The target's only tryptophan lay beside a leucine, between two cysteines, in a binding site that also included helical lysines, a threonine-bearing loop and a hydrophobic patch. The target was a glutaredoxin domain-containing protein from unclassified Elusimicrobiota, and the binder was an antibody Fv.

Target sequence: MKKVVIYALSTCLWCKKTKKYFEEHGVPYEALDYDKQDEKKQAEMMKEMRAAGCSGSFPFLKVGNSCIQGYDPEEFQKLLEGK

Starting design: VH: QVQLVQSGAEVKKPGSSVKVSCKASGYTFINYEISWVRQAPGQGLEYLGIIIVFSDETNYNEKFKGRVTITADKSTSTAYMELSSLRSEDTAVYYCARVSFTDDPDDPEAFVWGQGTMVTVSS VL: DVVMTQSPLSLPVTLGQPASISCRSSQSIDDGLGDTYLYWFQQRPGQSPRRLIYEISKRASGVPDRFSGSGSGTDFTLKISRVEAEDVGVYYCMQAKDYPFTFGQGTKLEIK

Predicted starting complex, target first:
């Protein structure tokens, strides 16, 4: 399983649901809450999100060299199936 | 202190539109969601929709889809709700609310409500 | 849509006595991992609603400990251990697990 990294807003319902999805399925993940980072880190996160080709909104999931934008259980299920 | 201040009461004719503003202060506006809820006279609360201010993504109650538009102006920390094709049944107090699902103990207010805006639709 | 049903809709209570308000959802609003998206709001006469209880049982800032919430799955309860005059108003439950957020019909608490 490729490492799952989630950029989130700590206040966001769909971000909370996304973290819970991976917890419920026993999938390890790393999460960074954008709203809890300093300005330098926030800028780095935004630059990375834009460069990945997904939209610049949360939740943003980085999986290997690809990304998933938003709460998308269909895409998450593909990760669990090894797609 | 977190505060949401809404625009003043409005009287509208059927078929017209209304746009209610909600000015936010005391927090980082783009980090929170703003929802809109209404209450007809003597009735309960009814959800209209929500905007994720950071991305401008919206979700609308299907009952109002097509007539409601929720927007935000990040430069003025102000959210807006516009309801079109007004009917007498749209007479209500309209509330904005800041929504948070954080577990952060330093952010104790998950829902903060504006003071409400009375919109009266009559011929 | 998740339907939220409150009972009773009208609740006359003697000062100093307990009050209990029931809220039932048409489907489960918990995530199975300890988070449940149930809120209680209090609306005093002529005022905006304010948050009373979040996540079933957590009191919002400034809410007296005579207010308590409980429940799970689809069945939830708000209790006031000793009703005071300032508790007059309408109480709403709300689910925020799924859009659209939905409210119960409201329970009007009055002093008899």
């Amino acid at each position: 399983m490729k490492k799952v990294v989630i950029y989130a807003l700590s206040t966001c319902l769909w971000c909370k649901k996304t973290k819970k999805y991976f917890e419920e399925h026993g999938v390890p993940y790393e999460a960074l809450d954008y709203d809890k980072q300093d300005e330098k880190k926030q800028a780095e996160m935004m630059k990375e999100m834009r460069a990945a080709g997904c939209s610049g909104s949360f939740p943003f999931l980085k999986v290997g060299n690809s990304c998933i934008q938003g709460y998308d259980p269909e895409e998450f299920q593909k990760l669990l199936e090894g797609k | 202190q977190v505060q949401l201040v809404q625009s003043g009461a409005e009287v509208k004719k059927p078929g017209s539109s209304v746009k209610v503003s909600c000015k936010a202060s005391g927090y980082t506006f783009i980090n929170y969601e703003i929802s809109w809820v209404r209450q007809a006279p003597g009735q309960g609360l009814e959800y209209l929709g929500i905007i994720i201010v950071f991305s401008d993504e919206t979700n609308y109650n299907e009952k109002f889809k097509g007539r409601v538009t929720i927007t935000a102006d990040k430069s003025t920390s102000t959210a807006y709700m516009e309801l079109s094709s007004l009917r007498s049944e749209d007479t209500a107090v309209y509330y904005c609310a800041r929504v948070s699902f954080t577990d952060d103990p330093d952010d104790p207010e998950a829902f903060v409500w504006g003071q409400g805006t009375m919109v009266t639709v009559s011929s | 849509d998740v339907v939220m049903t409150q009972s009773p809709l009208s609740l006359p209570v003697t000062l100093g006595q307990p009050a209990s308000i029931s809220c039932r959802s048409s489907q489960s609003i918990d995530d199975g991992l300890g988070d449940t998206y149930l809120y209680w709001f209090q609306q005093r006469p002529g005022q905006s609603p304010r948050r009373l209880i979040y996540e079933i049982s957590k009191r919002a800032s400034g809410v007296p400990d005579r207010f308590s919430g409980s429940g799970s799955g689809t069945d939830f309860t708000l209790k006031i251990s000793r009703v005071e005059a300032e508790d007059v108003g309408v109480y709403y439950c709300m689910q925020a697990k799924d859009y659209p957020f939905t409210f119960g019909q409201g329970t009007k608490l009055e002093i008899k």

All structures were computed, and each mutation's effect was deduced from how a predictive model scored the interface, not from measurement. Numbering runs sequentially along each chain. Antibody residues are labelled heavy or light, and all others belong to the target.

## Design 1: heavy S55R, light Y99L

Heavy S55R replaced a CDR-H2 serine that grazed Ser57, and light Y99L removed a CDR-L3 ring resting on Leu13 and Trp14. The pair was predicted to destabilize the complex severely, leaving the starting design as the incumbent. No reliable binding geometry emerged to show which mutation was responsible.

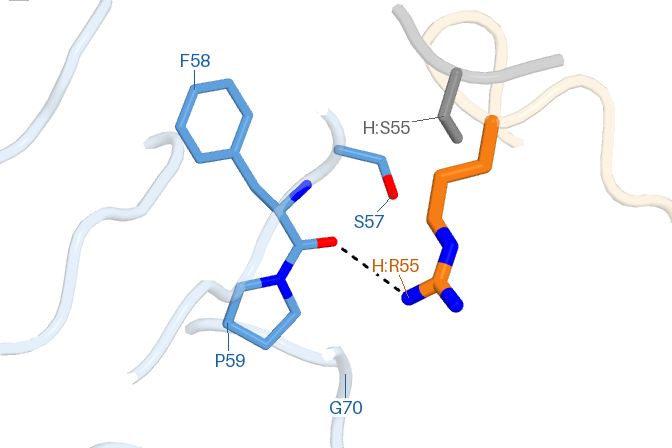
Heavy S55R is shown with the old side chain gray, the new one orange, and target residues including Ser57 and Phe58 blue. Dashes in these pictures mark polar contacts in a single prediction; the text goes by what most predictions agree on, which may be fewer bonds.

## Design 2: heavy N31F, light K97L

Heavy N31F altered a CDR-H1 asparagine that lay against Asp35 and hydrogen-bonded to Thr11 through its backbone. Light K97L changed a CDR-L3 lysine whose backbone bonded to Lys17. This design was superior by the score and became the incumbent. Both backbone bonds survived, and heavy Phe31 packed against Tyr34 as well as Asp35. That aromatic contact plausibly helped, although neither mutation was tested alone.

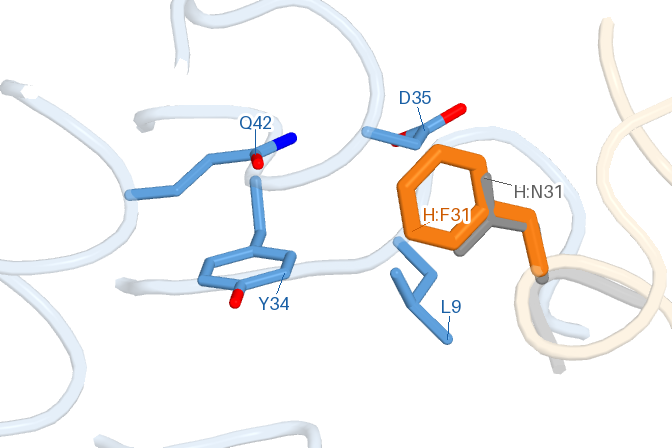
Heavy N31F is shown beside target Tyr34 and Asp35.

## Design 3: heavy F101D, heavy D103T

In CDR-H3, heavy F101D replaced a phenylalanine that covered Cys12 and Leu13 and shared a backbone hydrogen bond with Thr11, while heavy D103T removed a salt bridge to Lys16. The result was far inferior by the score and could not be placed dependably on the target. Losing hydrophobic cover and a charge pair together may have been too costly.

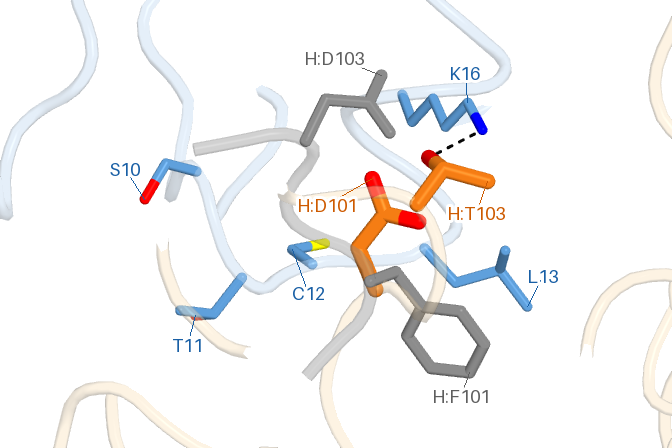
Heavy F101D and D103T appear with target Thr11, Cys12, Leu13 and Lys16.

## Design 4: heavy F54Y, heavy S100H

Heavy F54Y added a hydroxyl to the CDR-H2 ring seated on Tyr34, Met46 and Phe58, and heavy S100H enlarged a CDR-H3 serine touching Thr11. Strong destabilization was predicted, with the binding mode uncertain. The hydroxyl may have suited the nonpolar patch poorly, or histidine may have crowded Thr11.

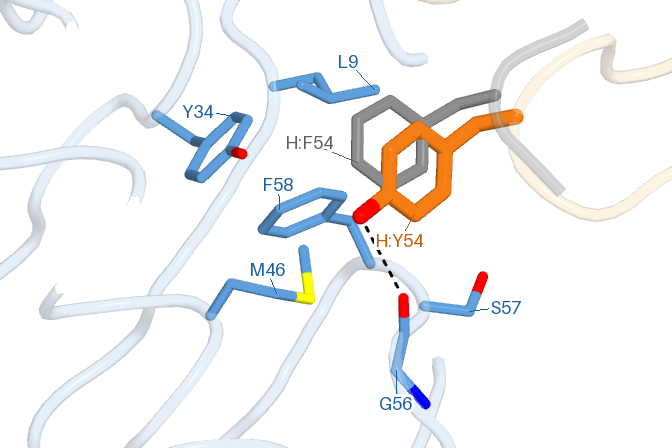
Heavy F54Y is drawn among target Tyr34, Met46 and Phe58.

## Design 5: heavy Y32K, heavy T102R

Heavy Y32K replaced a CDR-H1 tyrosine lying on Thr11, and heavy T102R a CDR-H3 threonine that brushed Ser10 and Thr11. By the score, the design was greatly inferior to the incumbent. It gave no trustworthy structure, but two added positive charges were plausibly unwelcome at a lysine-rich site.

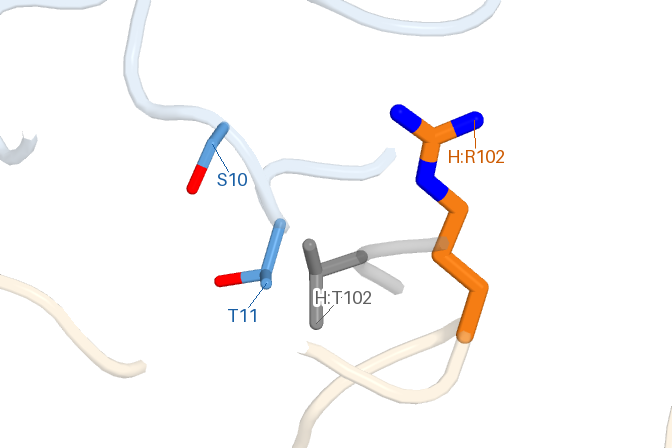
Heavy T102R is shown near target Ser10 and Thr11.

## Design 6: heavy Y32I

The single mutation heavy Y32I exchanged the same tyrosine on Thr11 for a branched aliphatic residue. This alone was predicted to destabilize the complex sharply. Isoleucine made no persistent target contact, and heavy Phe101 lost Cys12, although heavy Phe31 gained Leu9. The tyrosine ring probably helped seat the Thr11 loop.

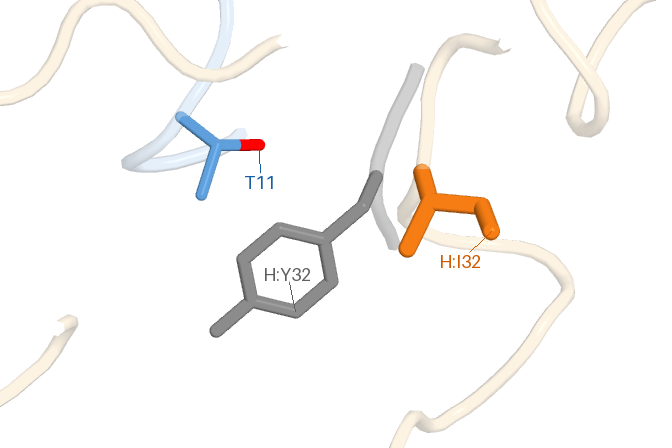
Heavy Y32I appears with target Thr11.

## Design 7: heavy T102L, light Y99W

Heavy T102L and light Y99W enlarged two residues that made only glancing contacts in the incumbent, the first with Ser10 and Thr11, the second with Trp14. The combination proved far inferior by the score. Crowding was a possible cause, but the modelled complex was too uncertain to confirm it.

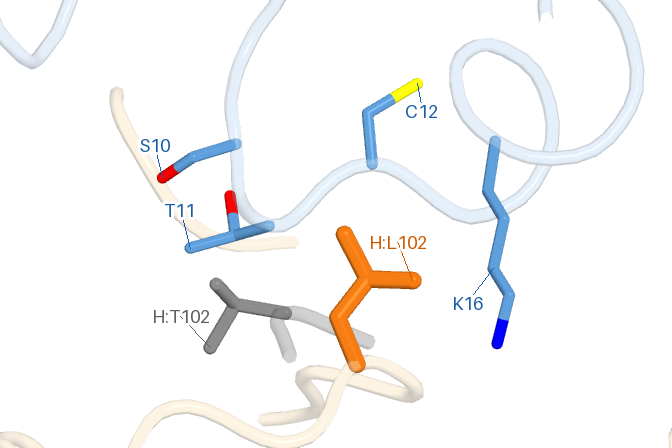
Heavy T102L is drawn with target Ser10, Thr11, Cys12 and Lys16.

## Design 8: heavy F31V, heavy F54L

Heavy F31V removed the ring against Tyr34 and Asp35, and heavy F54L the ring against Tyr34, Met46 and Phe58. Together they were predicted to destabilize the complex greatly. Both new side chains reached Leu9, but heavy Val31 lost Tyr34 and heavy Leu54 lost Met46. Smaller aliphatic groups apparently covered this patch less fully.

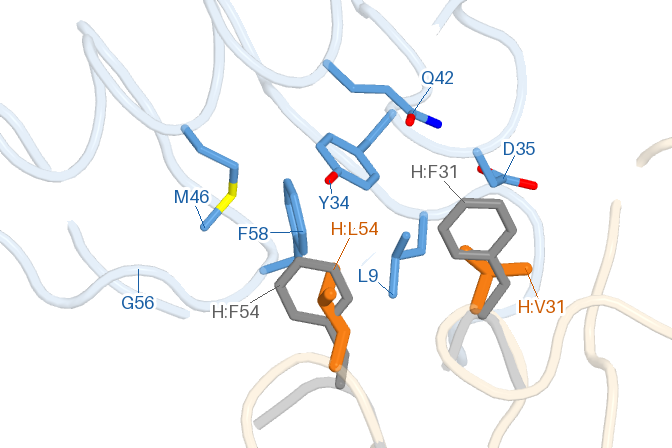
Heavy F54L and F31V are shown with target Leu9, Tyr34, Met46 and Phe58.

## Design 9: heavy S100T

Heavy S100T added one methyl group to the serine against Thr11. The design was inferior by the score. Threonine only skimmed Thr11, heavy Phe101 lost Cys12, light Phe101 lost Leu13, and the salt bridge from heavy Asp103 to Lys16 disappeared. Branching close to the backbone may have displaced CDR-H3.

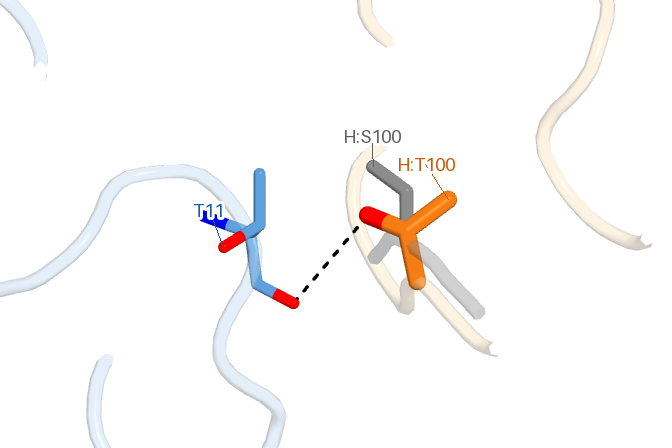
Heavy S100T is shown next to target Thr11.

## Design 10: heavy I52E, light D35L

Heavy I52E changed a CDR-H2 residue with no lasting target contact, and light D35L removed a CDR-L1 salt bridge to Lys20. The mutations were predicted to stabilize the complex, and both were carried forward. Light Leu35 lay along Lys16, Lys17 and Lys20, probably exploiting their hydrocarbon stems. Heavy Glu52 lightly touched Leu9, Ser57 and Phe58, while heavy Ser55 and heavy Glu57 engaged Ser57, and the heavy Phe101 backbone bonded to Lys16. Either mutation could have supplied the gain.

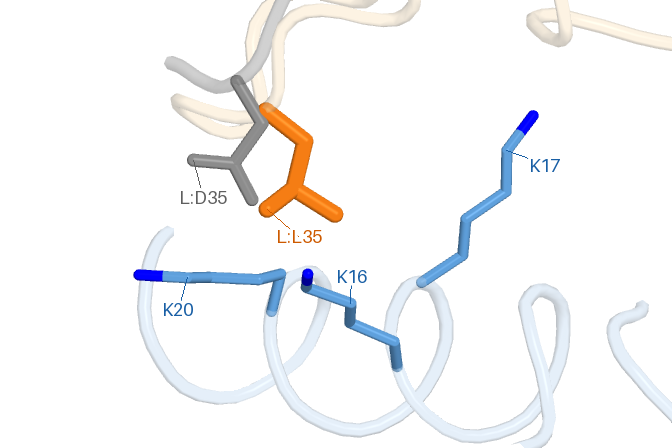
Light D35L appears with target Lys16, Lys17 and Lys20.

## Design 11: heavy E33A, heavy T102S

Heavy E33A shortened a CDR-H1 glutamate that just reached Cys12, and heavy T102S trimmed the threonine brushing Ser10 and Thr11. Superior by the score, this design became the incumbent. Heavy Ala33 had no regular partner on the target, whereas heavy Ser102 settled against Thr11. A closer fit or the removal of an unpaired charge could have accounted for the benefit.

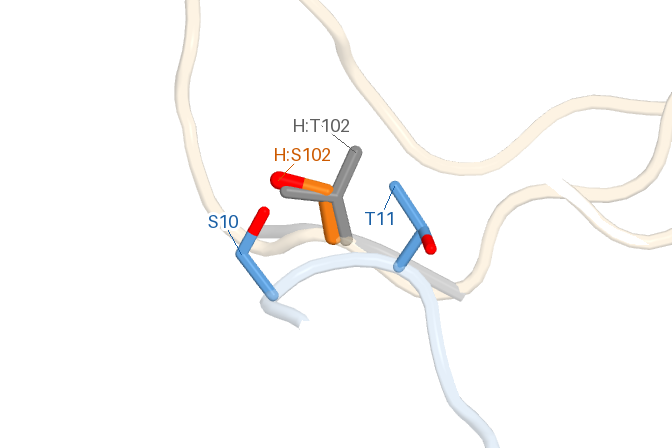
Heavy T102S is drawn beside target Ser10 and Thr11.

## Design 12: light P100L

Light P100L replaced a CDR-L3 proline that had no sustained contact with the target. It was predicted to stabilize the complex and was retained. Leucine made no such contact either, but neighbouring light Tyr99 now packed against Leu13 and hydrogen-bonded to its backbone. Light Leu33 shifted from Glu24 to Tyr71, while heavy Ser55 and heavy Glu57 released Ser57. The effect seemed indirect, perhaps a relaxation of the loop once proline was gone.

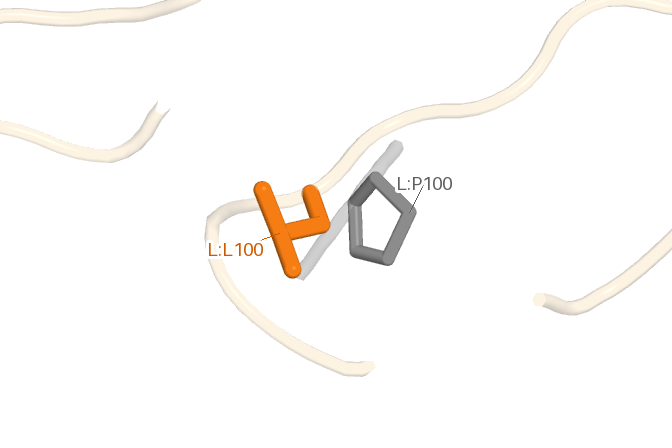
Light P100L is shown with no target residue near enough to draw.

## Design 13: heavy F101Q, light Y37W

Heavy F101Q and, in CDR-L1, light Y37W changed two aromatic residues that rested on Leu13. The score placed this design as far inferior. Heavy Gln101 kept the backbone bond to Thr11, and both new residues touched Leu13 and Lys16. Lys17 lost its bonds to light Asp31 and light Leu97 but paired with light Asp98. The contacts did not clearly explain so large a drop, though polar glutamine may have been a poor partner for Leu13.

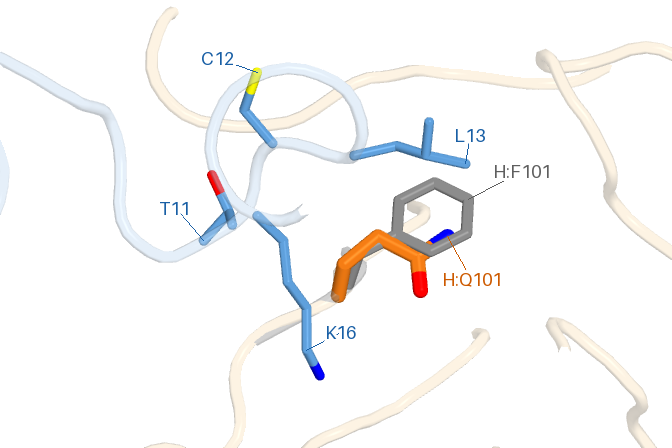
Heavy F101Q appears with target Thr11, Cys12, Leu13 and Lys16.

## Design 14: heavy F54W, heavy E57V

Heavy F54W enlarged the ring on Leu9, Tyr34, Met46 and Phe58, and heavy E57V replaced a CDR-H2 glutamate that no longer engaged the target. Predicted stability was essentially unchanged, so the incumbent stayed. Tryptophan traded Leu9 for Ser57 and hydrogen-bonded to the Gly56 backbone, while heavy Ser102 lost Thr11 and light Leu35 lost Lys17. The patch seemed to accommodate a larger ring, with gains and losses perhaps cancelling.

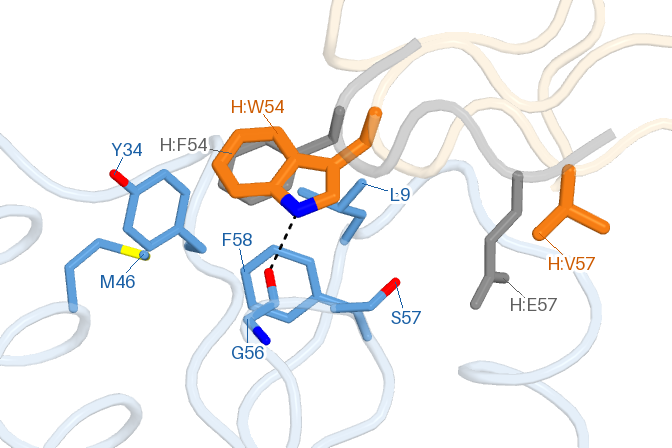
Heavy F54W and E57V are shown with target Tyr34, Met46, Gly56, Ser57 and Phe58.

## Design 15: heavy S100D, light D98S

Heavy S100D put a charge in place of the serine on Thr11, and light D98S neutralized a CDR-L3 aspartate lying against Trp14. The design was comparable by the score and was not adopted. Light Ser98 still met Trp14, suggesting that this contact needed no charge. Heavy Asp100 only grazed Thr11, heavy Ser102 gained Ser10, and heavy Asp104 lost its salt bridge to Lys36.

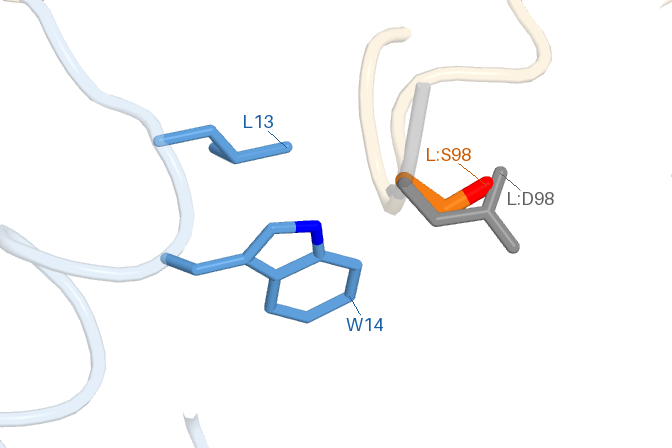
Light D98S is drawn near target Leu13 and Trp14.

## Design 16: heavy F54N, light L35D

Heavy F54N substituted a small amide for the ring in the hydrophobic patch, and light L35D restored aspartate where leucine lay on Lys17 and Lys20. These mutations were predicted to destabilize the complex. Heavy Asn54 bonded to the Phe58 backbone but gave up Tyr34 and Met46, while light Asp35 formed salt bridges with Lys16 and Lys20. The new polar bonds apparently did not repay the lost packing.

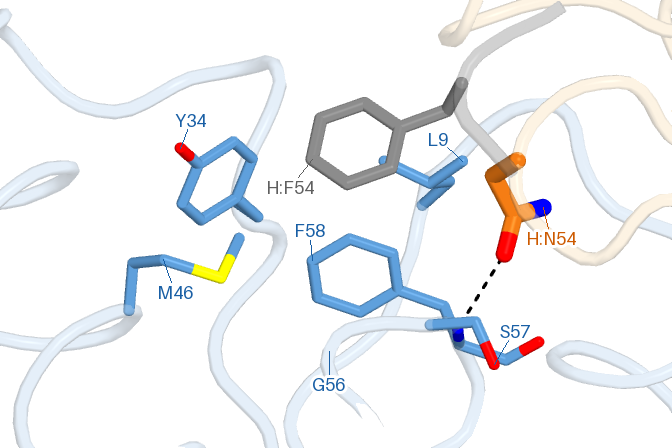
Heavy F54N appears among target Leu9, Tyr34, Met46 and Phe58.

## Design 17: heavy F101D, heavy S102Y

Heavy F101D removed the ring on Leu13, and heavy S102Y enlarged the serine on Thr11. A large destabilization was predicted. Heavy Asp101 paired with Lys16 but lost the backbone bond to Thr11. Heavy Tyr102 reached Ser10 and hydrogen-bonded to Lys36, while heavy Ser100 left Thr11. The disturbed fit around Thr11 probably outweighed the added lysine contacts.

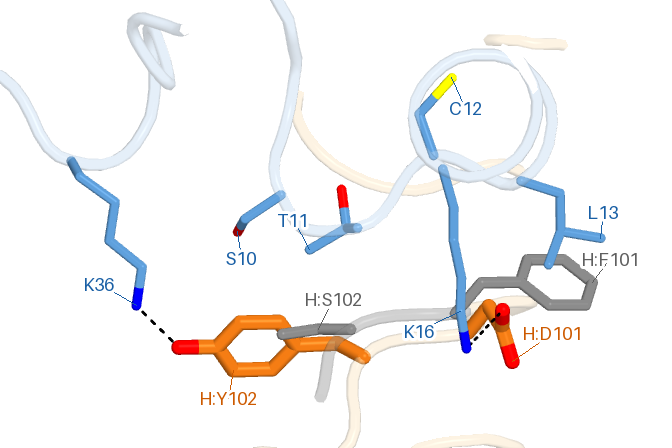
Heavy F101D and S102Y are shown with target Thr11, Leu13, Lys16 and Lys36.

## Design 18: heavy F31Y, light L97K

Heavy F31Y added a hydroxyl to the ring on Tyr34 and Asp35, and light L97K restored lysine where the backbone bonded to Lys17. The score was about level, and the incumbent was kept. Both positions preserved their contacts, and heavy Tyr31 added a hydrogen bond to Gln42. This suggested, without proving, that the gain in design 2 came mainly from the aromatic ring.

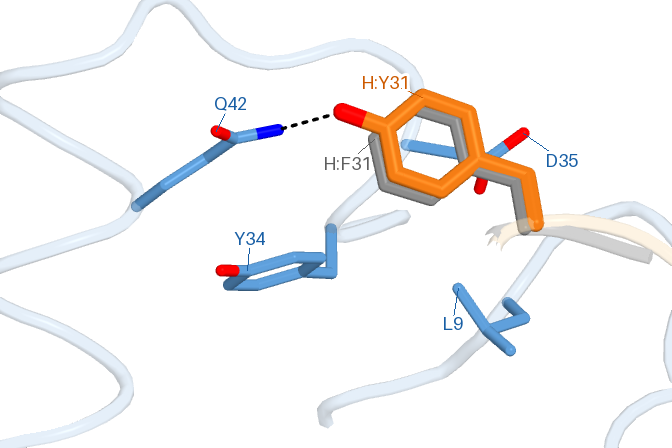
Heavy F31Y is drawn with target Tyr34, Asp35 and Gln42.

## The final design and the site's preferences

Design 12 was the best overall and was far superior to the start by the score. It carried heavy N31F, E33A, I52E and T102S, together with light D35L, K97L and P100L.

Final design: VH: QVQLVQSGAEVKKPGSSVKVSCKASGYTFIFYAISWVRQAPGQGLEYLGIIEVFSDETNYNEKFKGRVTITADKSTSTAYMELSSLRSEDTAVYYCARVSFSDDPDDPEAFVWGQGTMVTVSS VL: DVVMTQSPLSLPVTLGQPASISCRSSQSIDDGLGLTYLYWFQQRPGQSPRRLIYEISKRASGVPDRFSGSGSGTDFTLKISRVEAEDVGVYYCMQALDYLFTFGQGTKLEIK

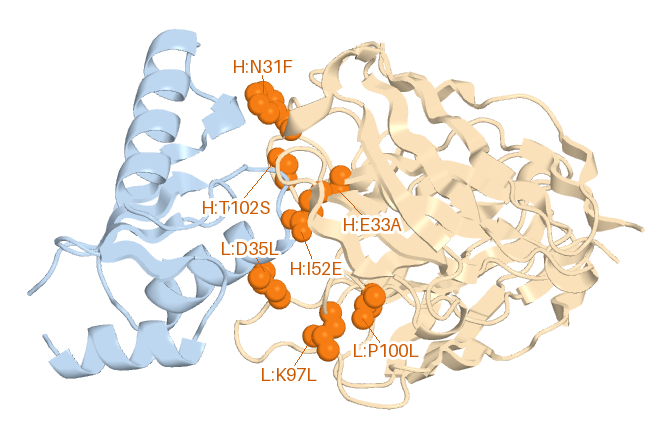
The final complex is shown with the target pale blue, the binder pale orange, and side chains that differ from the start as orange spheres.

The predictions favored a close fit around Thr11, built from heavy Tyr32, small unbranched residues at heavy 100 and 102, and the backbone of heavy Phe101, whose ring covered Leu13. Light Tyr37 also met Leu13, and light Tyr99 spanned Leu13 and Trp14, apparently aided by leucine in place of proline at light 100. The patch around Tyr34 favored aromatic residues: phenylalanine or tyrosine at heavy 31, and phenylalanine or tryptophan at heavy 54. The target lysines accepted both leucine packing, from light 33 and 35, and salt bridges, from heavy Asp103, heavy Asp104 and light Asp31.

The predictions disfavored losing the ring at heavy 32 or adding a branch at heavy 100. With less certainty, because the mutations came in pairs, they also disfavored polar residues at heavy 101, bulky ones at heavy 102, nonaromatic ones at heavy 54, and added positive charge in the heavy-chain loops.